# Reading the interface between a nanobody and a Methanopyri RNA-binding protein

The target was an RNA-binding protein from Methanopyri, possibly a single domain of it: MSEDDRLYDMVIPLGTPADVIAEVEKRCNVKLVQRKIETGSGGKTTVLAFRGTKEDLEEARKVLRELMERKVEELSGSRRSDRS

The starting binder was a 119-residue nanobody (VHH): EVQLQESGGGLVQAGGSLRLSCAASGRTSGTYNMGWFRQAPGKEREFVAEIDWDVGLTYYADSVKGRFTISRDNAKNTVYLQMNSLKPEDTAVYYCAAMVMFDPKPVYWGQGTQVTVSS

Folding the sequences together gives this model.
Amino acid sequence: MSEDDRLYDMVIPLGTPADVIAEVEKRCNVKLVQRKIETGSGGKTTVLAFRGTKEDLEEARKVLRELMERKVEELSGSRRSDRS
Amino acid sequence: EVQLQESGGGLVQAGGSLRLSCAASGRTSGTYNMGWFRQAPGKEREFVAEIDWDVGLTYYADSVKGRFTISRDNAKNTVYLQMNSLKPEDTAVYYCAAMVMFDPKPVYWGQGTQVTVSS
């Protein structure tokens, strides 16, 4: 069984804006899926995840990081007229 | 496999503060996000805060914004939750969680630590 062909789910952090999620799916060879995860002895919860091969998810993580860094710059920092 | 160990819970008066810690061990190289959830008796586990492992971006539930701060110490593989201005409704078991790439089980949980806020 080849690990390179196996599909994995990368859970999308809850703070990820919808436009970032859409852009990652558009740019990368991954699919947006809903995944139920167990919360230990309490039950299950539903999260969003990107589904793809190992290589494709590594690329998706890089793209996600780049997009989130740009969002942090836009949302944080100083006044809205500030350049940086 | 990732192992998570929480500590720092306890009993505190309303308006007080506590600092929770979560130490990660094992195969941590695939971890890209860590966070805190909480669960009160008879309720569903709810999100509290998360921190991104790559750039340190943080995100908080509306109910804790401005009162709780998540941070990390890379050298210790540890995530912290500083809880200030505590309210009785913050009473819950607090669970540390780690999001892991390339694992059939994409989220790992700690055993939980009890936080009780009294009037």

The site spanned a target strand around Met10 and Val11, the loop from Pro13 to Thr16, a neighbouring stretch from Arg35 to Thr39, and a helical face bearing Lys54, Leu57, Arg61 and Arg65. Residues are numbered sequentially along each chain, without an antibody scheme.

All structures and binding effects described here were computed, not measured. Each trial was compared with the reference, the best design up to that point.

## 1. Glu50→Ala/Asp103→Asn

Predicted affinity was lower. In CDR2, Glu50 had rested against target Pro13 and hydrogen-bonded to the backbone of Leu14 and Gly15; the short, nonpolar alanine kept no steady contact. Asp103 in CDR3 had only grazed target Tyr8, so position 50 seems the likelier cause.

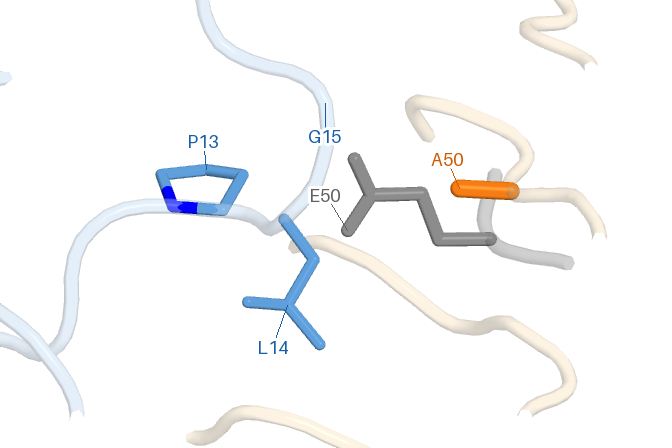
Glu50→Ala beside target Pro13, Leu14 and Gly15, with the old side chain gray, the new one orange and target residues blue. Each close-up shows one of several predicted models, with close polar atoms joined by dashes; a bond that most other predictions lack is treated as absent in the text.

## 2. Pro104→Asn/Val107→Ala

The predicted effect was negative. Both CDR3 positions lost interactions: the backbone hydrogen bond from Pro104 to target Arg35 disappeared, and alanine only brushed Ile37, where valine had covered both Val11 and Ile37. New contacts elsewhere, including one between binder Tyr95 and target Ser41, apparently did not compensate.

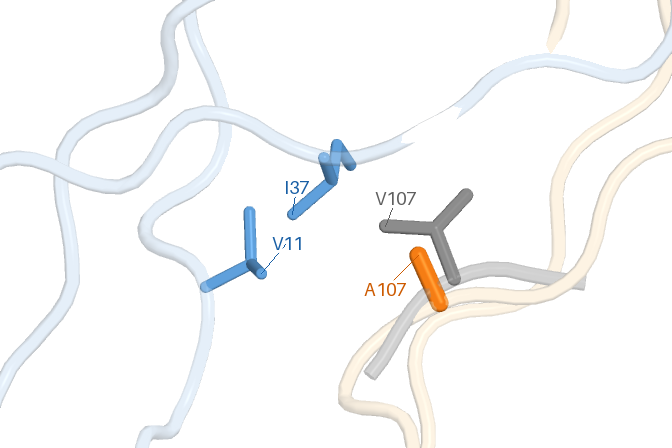
Val107→Ala with target Val11 and Ile37.

## 3. Tyr32→Leu/Asp54→Ser

Predicted affinity was much lower, and the binder could not be placed reliably. Tyr32 in CDR1 had lain against target Met10 and Arg61 and hydrogen-bonded to the Val11 backbone, while Asp54 in CDR2 had formed a salt bridge with Arg61. Leucine lacks the hydroxyl and serine the charge, and either loss could have mattered.

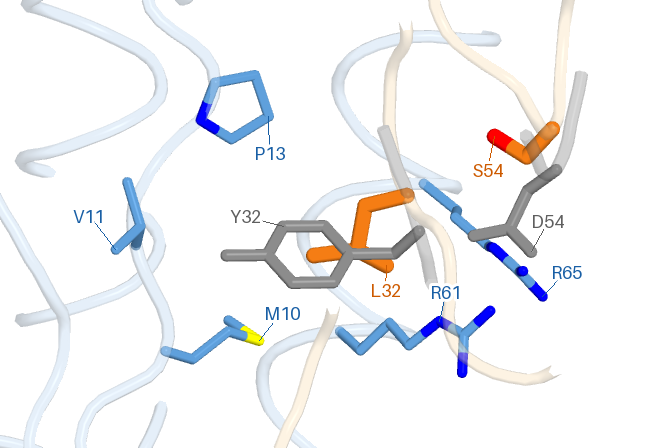
Tyr32→Leu/Asp54→Ser with target Met10, Val11, Pro13, Arg61 and Arg65.

## 4. Asn33→Leu/Phe102→Trp

This pair had a negative predicted effect. Leu33 in CDR1 still touched target Pro13, and Trp102 in CDR3 met the same Tyr8, Lys54, Leu57 and Glu58 as phenylalanine had. Binder Met99 lost touch with Pro13, but the contacts otherwise offer little explanation.

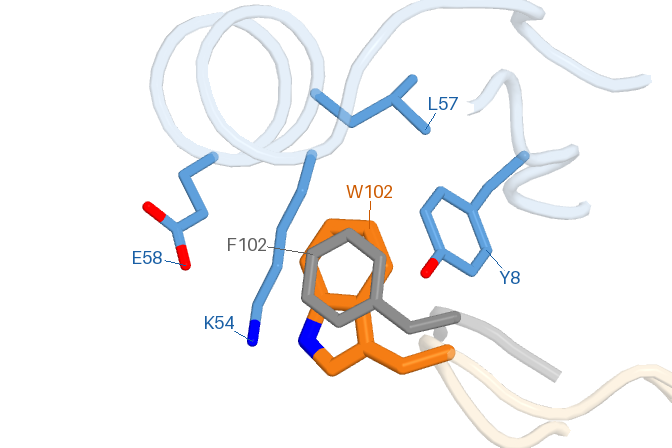
Phe102→Trp among target Tyr8, Lys54, Leu57 and Glu58.

## 5. Asp54→Leu/Pro104→Ser

The predicted effect was strongly negative, with no dependable binding orientation. Leucine could not reproduce the salt bridge from Asp54 to target Arg61. Serine may also have loosened CDR3, since proline restricts the backbone, which here had hydrogen-bonded to target Arg35.

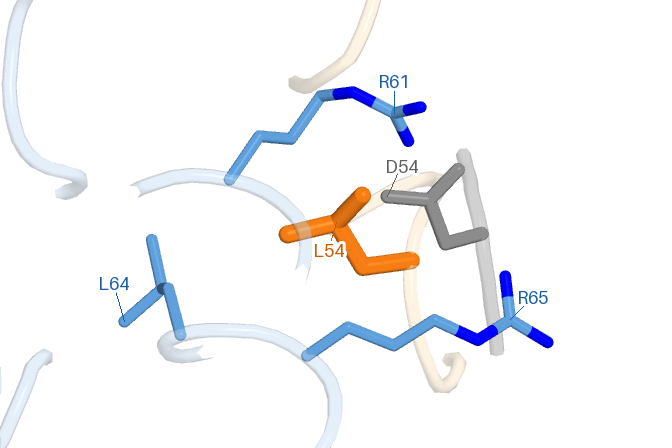
Asp54→Leu near target Arg61, Leu64 and Arg65.

## 6. Phe102→Trp/Val107→Asp

Predicted affinity was far lower, and the modelled complex was uncertain. Val107 had sat on target Val11 and Ile37, a nonpolar surface where a carboxylate would shed water without gaining a partner. Tryptophan had been compatible with a defined complex in trial 4, which casts more suspicion on the aspartate.

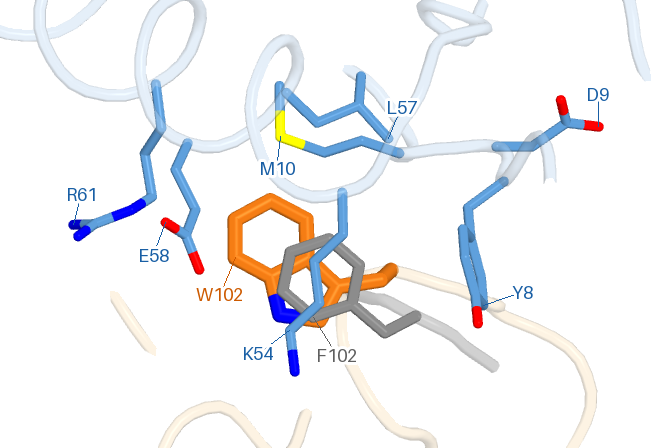
Phe102→Trp with target Tyr8, Asp9, Met10, Lys54, Leu57, Glu58 and Arg61.

## 7. Val55→Thr/Pro106→Asn

Predicted affinity was essentially unchanged. Threonine, similar to valine in shape, stayed against target Arg65 from CDR2 and also reached Glu69. In CDR3, Asn106 kept the Val11 contact but exchanged packing on Arg35 for a hydrogen bond to the Asp9 backbone. Gains and losses may have balanced, and the starting design remained the reference.

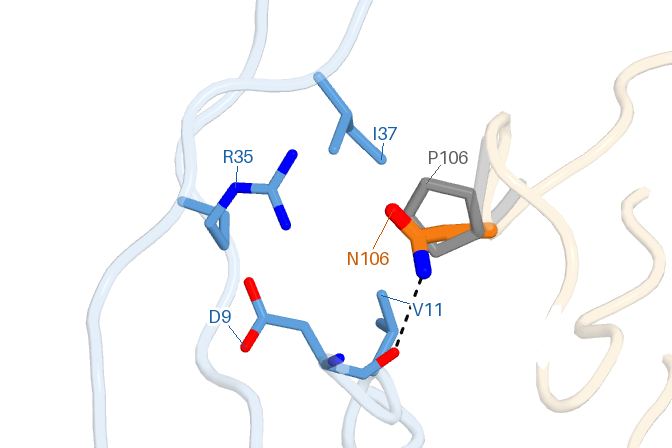
Pro106→Asn beside target Asp9, Val11, Arg35 and Ile37.

## 8. Tyr32→Arg/Asp103→Thr

The predicted effect was negative. Arg32 lost tyrosine's contact with target Met10 and its hydrogen bond to Val11, and it brought a positive charge close to Arg61. Thr103, like aspartate, only skimmed target Tyr8, so lost packing and repulsion at position 32 are the more plausible explanation.

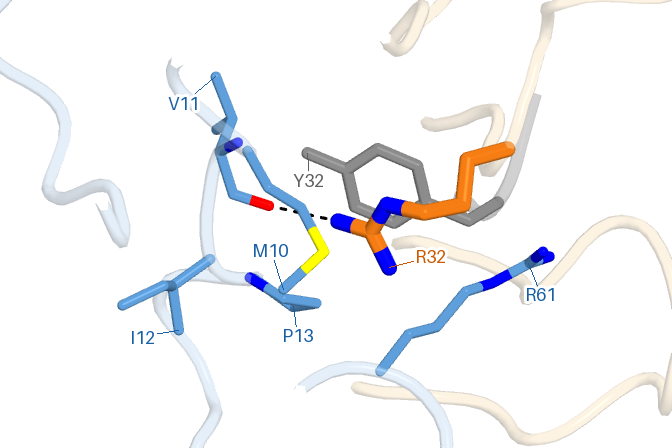
Tyr32→Arg with target Met10, Val11, Ile12, Pro13 and Arg61.

## 9. Tyr32→Gly/Tyr59→Asp

Predicted affinity was much lower, and no trustworthy complex emerged. Glycine removed the side chain that had reached target Met10, Val11 and Arg61. In CDR2, aspartate put a small charged group in place of the ring lying on target Gly15. The cost could not be divided between them.

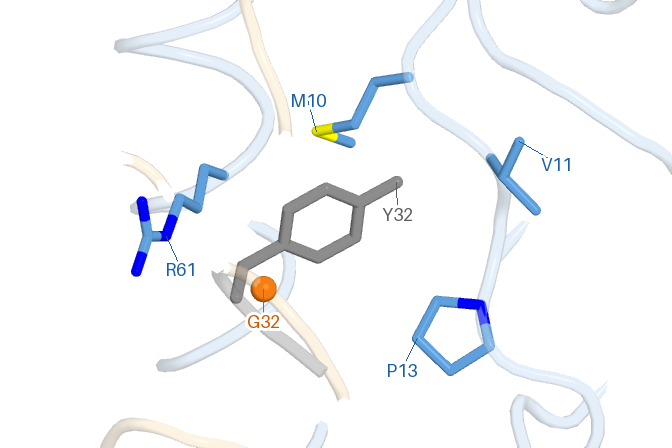
Tyr32→Gly, with the variant laid onto the earlier design's pose, near target Met10, Val11, Pro13 and Arg61.

## 10. Val55→Thr/Met99→Phe

The predicted effect was positive, and this design became the reference. Thr55 stayed against target Arg65, while Phe99 in CDR3 kept Val11 but gave up Pro13. Binder Tyr59 now reached Pro13 and Thr16, and framework Arg45 gained a backbone hydrogen bond to target Thr45. Meanwhile, binder Tyr32 left Arg61 and Phe37 left Leu14. The rigid ring may have reseated the binder favorably, though it was not tested alone.

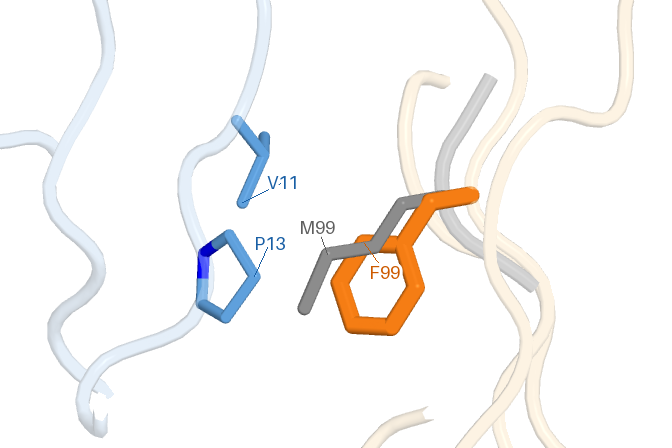
Met99→Phe beside target Val11 and Pro13.

## 11. Phe102→Lys/Pro106→Gly

The predicted effect was large and negative. Lys102 kept target Tyr8 but lost the packing on the helix, and its charge lay near target Lys54. Gly106 lost proline's contact with Arg35 and probably made CDR3 more flexible. A salt bridge between binder Asp52 and target Arg65 also disappeared.

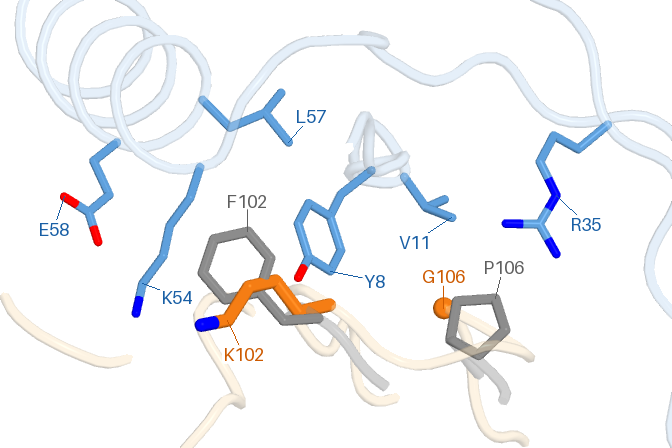
Phe102→Lys/Pro106→Gly with target Tyr8, Val11, Arg35, Lys54, Leu57 and Glu58.

## 12. Met101→Leu/Pro106→Asn

Predicted affinity was higher, and both substitutions passed into the reference. Leu101 in CDR3 kept methionine's contact with target Met10, though not with Arg61 in this model. Where proline had simply leaned on Arg35, Asn106 hydrogen-bonded to it and to the Asp9 backbone, and also touched Val11. These bonds may have helped, but the same asparagine was part of a neutral pair in trial 7, so its partner or the background probably mattered.

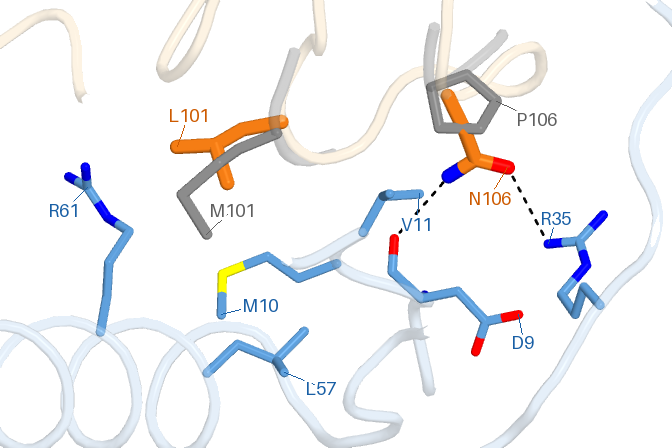
Met101→Leu/Pro106→Asn with target Asp9, Met10, Val11, Arg35, Leu57 and Arg61.

## 13. Trp53→Val/Asp54→Glu

This CDR2 pair had a positive predicted effect and was carried forward into a new reference. Neither residue at position 53 touched the target steadily. Glu54 formed salt bridges with target Arg61 and Arg65, as aspartate had by this stage. Its longer reach might have improved their geometry, but the unchanged contacts do not explain the gain.

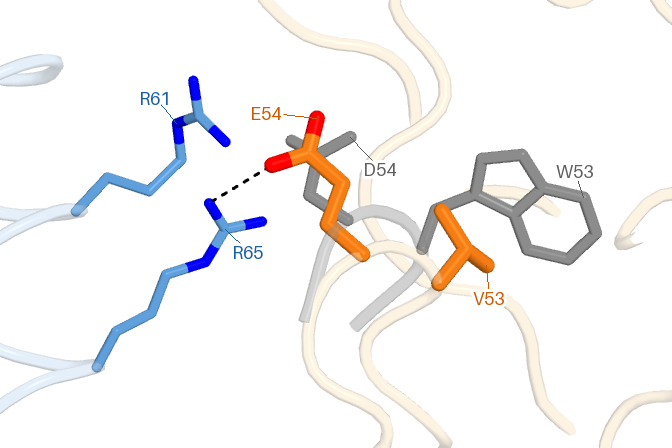
Trp53→Val/Asp54→Glu with target Arg61 and Arg65.

## 14. Phe99→Met/Leu101→Asp

Predicted affinity was far lower. Met99 regained target Pro13, while framework Phe47 lost it. In the reference, Leu101 lay against both Met10 and Arg61; aspartate made a salt bridge with Arg61 but abandoned Met10. A new charge pair thus came with a poorer design, perhaps because nonpolar packing mattered more here, although the reversal at position 99 may share the blame.

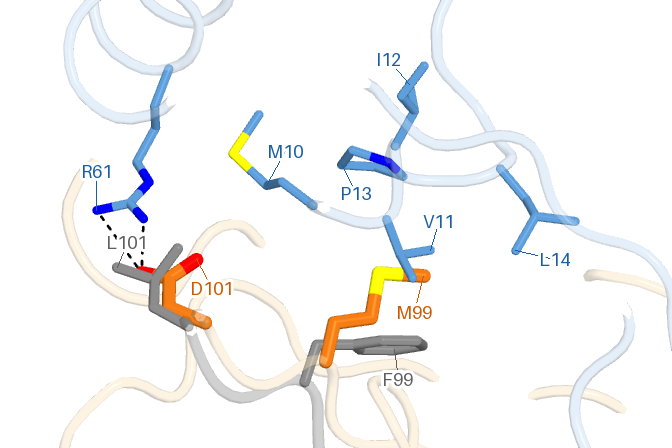
Phe99→Met/Leu101→Asp near target Met10, Val11, Ile12, Pro13, Leu14 and Arg61.

## 15. Tyr59→Leu/Phe102→Trp

A strongly negative effect was predicted. Tyr59 had come to span target Pro13, Gly15, Thr16 and Met68, whereas leucine reached only Gly15 and Met68, suggesting that the broad ring covered the loop better. Trp102 again kept phenylalanine's partners, but every design containing it had fared worse, so it may also have contributed.

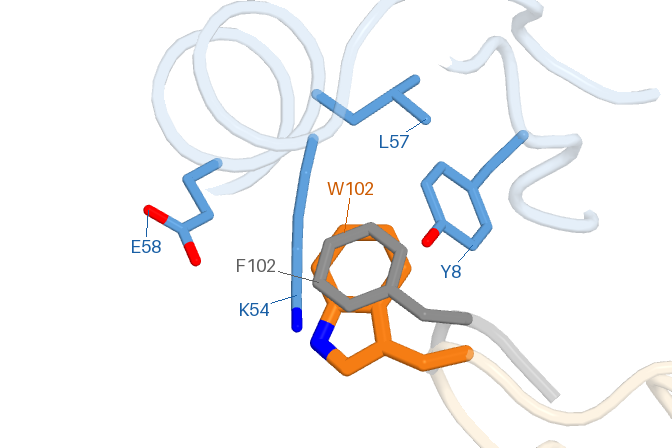
Phe102→Trp against target Tyr8, Lys54, Leu57 and Glu58.

## 16. Asn33→Met/Glu50→Phe

Predicted affinity was much lower. Met33 settled against target Val11 and Pro13, where asparagine had only grazed Pro13. Phe50, however, lost glutamate's contact with Pro13 and found no steady replacement. The two larger side chains may have been hard to accommodate beside this loop.

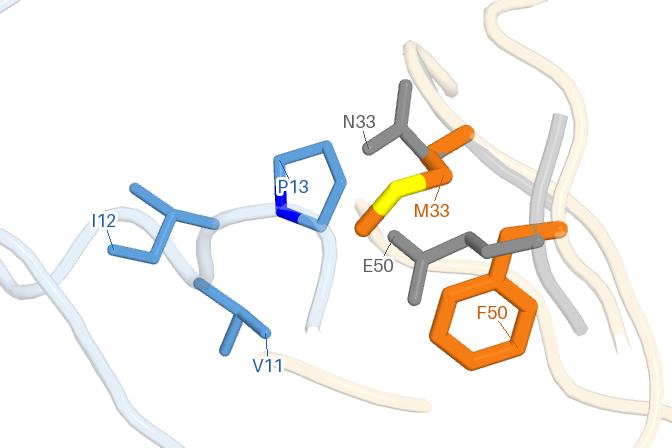
Asn33→Met/Glu50→Phe with target Val11, Ile12 and Pro13.

## 17. Asp52→Gln/Thr55→Lys

The predicted effect was negative. Both new CDR2 residues touched target Arg65, but neutral glutamine lost the salt bridge that Asp52 had made with it. Lysine added positive charge near the same arginine, and binder Glu54 no longer packed against it. Poorer charge matching is a reasonable reading.

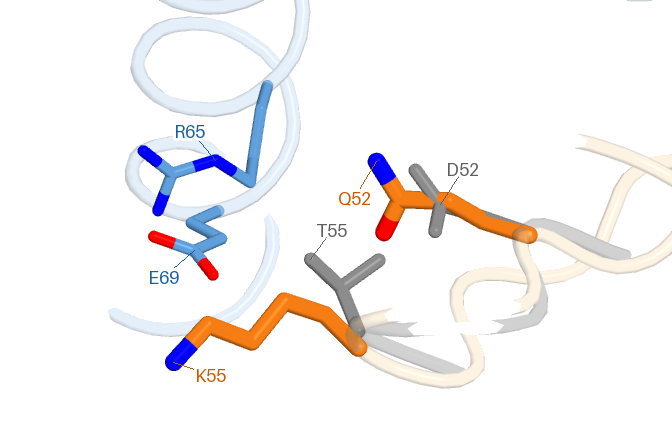
Asp52→Gln/Thr55→Lys beside target Arg65 and Glu69.

## 18. Glu50→Lys/Leu101→Phe

Predicted affinity came out far lower. Lys50 exchanged contact with target Pro13 for a hydrogen bond to Thr16. Phe101 kept Met10 and Arg61 and added target Leu57 and Glu58, but binder Tyr32 lost Met10, Phe47 lost Pro13, and Arg45 lost its backbone hydrogen bond. The added bulk or the reversed charge may have displaced these neighbours.

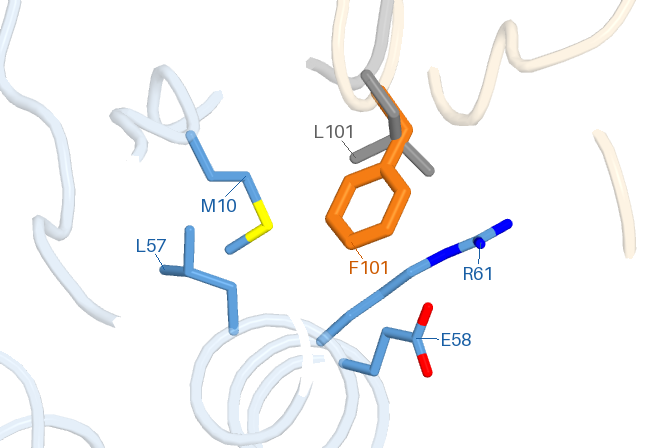
Leu101→Phe among target Met10, Leu57, Glu58 and Arg61.

## 19. Tyr32→Gln/Val107→Trp

The predicted effect was strongly negative. Gln32 touched target Arg61 but lost Met10 and the hydrogen bond to the Val11 backbone. Trp107 kept Ile37 and added Val11, while its neighbour Asn106 lost both Val11 and the hydrogen bond to Asp9, possibly through crowding.

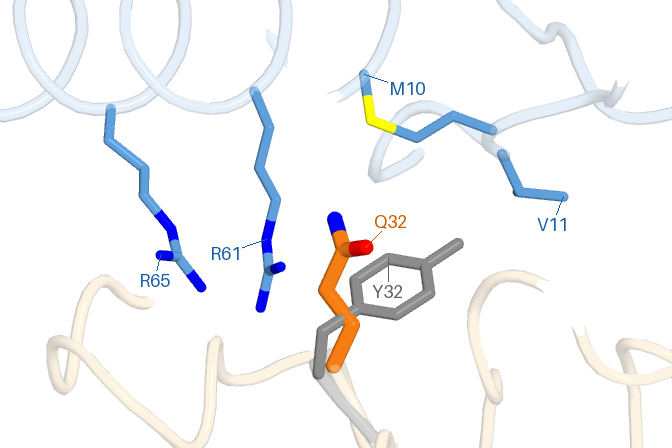
Tyr32→Gln with target Met10, Val11, Arg61 and Arg65.

## The final design and what the target wants

The best design overall came from trial 13 and carried Trp53→Val/Asp54→Glu/Val55→Thr/Met99→Phe/Met101→Leu/Pro106→Asn. Its predicted affinity was much higher than that of the starting nanobody, and its interface was modelled with confidence.

Final sequence: EVQLQESGGGLVQAGGSLRLSCAASGRTSGTYNMGWFRQAPGKEREFVAEIDVETGLTYYADSVKGRFTISRDNAKNTVYLQMNSLKPEDTAVYYCAAFVLFDPKNVYWGQGTQVTVSS

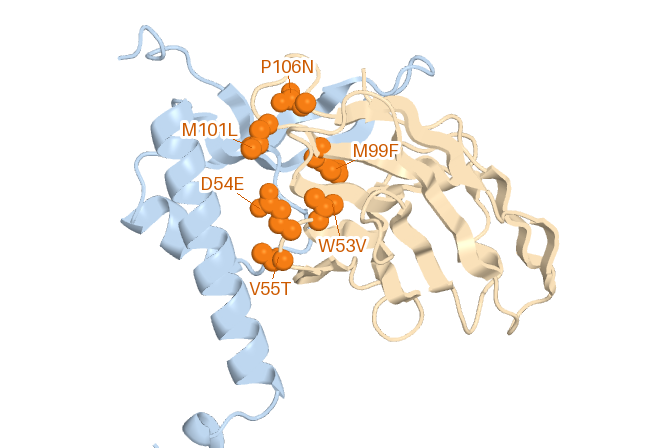
The final complex, with the target pale blue, the binder pale orange and side chains that differ from the start as orange spheres.

Because substitutions came in pairs, preferences at single positions remain inferences. Along the target's Met10 and Val11 strand, the predictions favor tyrosine at binder position 32, offering both packing and a hydrogen bond, with phenylalanine at 99 and leucine at 101. They favor phenylalanine at 102 between target Tyr8 and the helix, and a compact valine at 107 against Ile37. Asparagine at 106 can bond to target Asp9 and Arg35.

Facing target Arg61 and Arg65, the predictions favor acidic side chains at binder positions 52 and 54, with a small neutral residue at 55. Around the Pro13 loop, they favor keeping binder Phe47, Glu50 and Tyr59, and near target Thr39 and Thr45 the framework residues Arg45 and Trp109 complete the modelled interface.

The predictions argue against positive charge near target Lys54, Arg61 or Arg65, carboxylates at the nonpolar binder positions 101 and 107, and replacing Tyr32 or Glu50. They also discourage larger side chains at binder positions 33, 101, 102 and 107, even when these preserve or add contacts.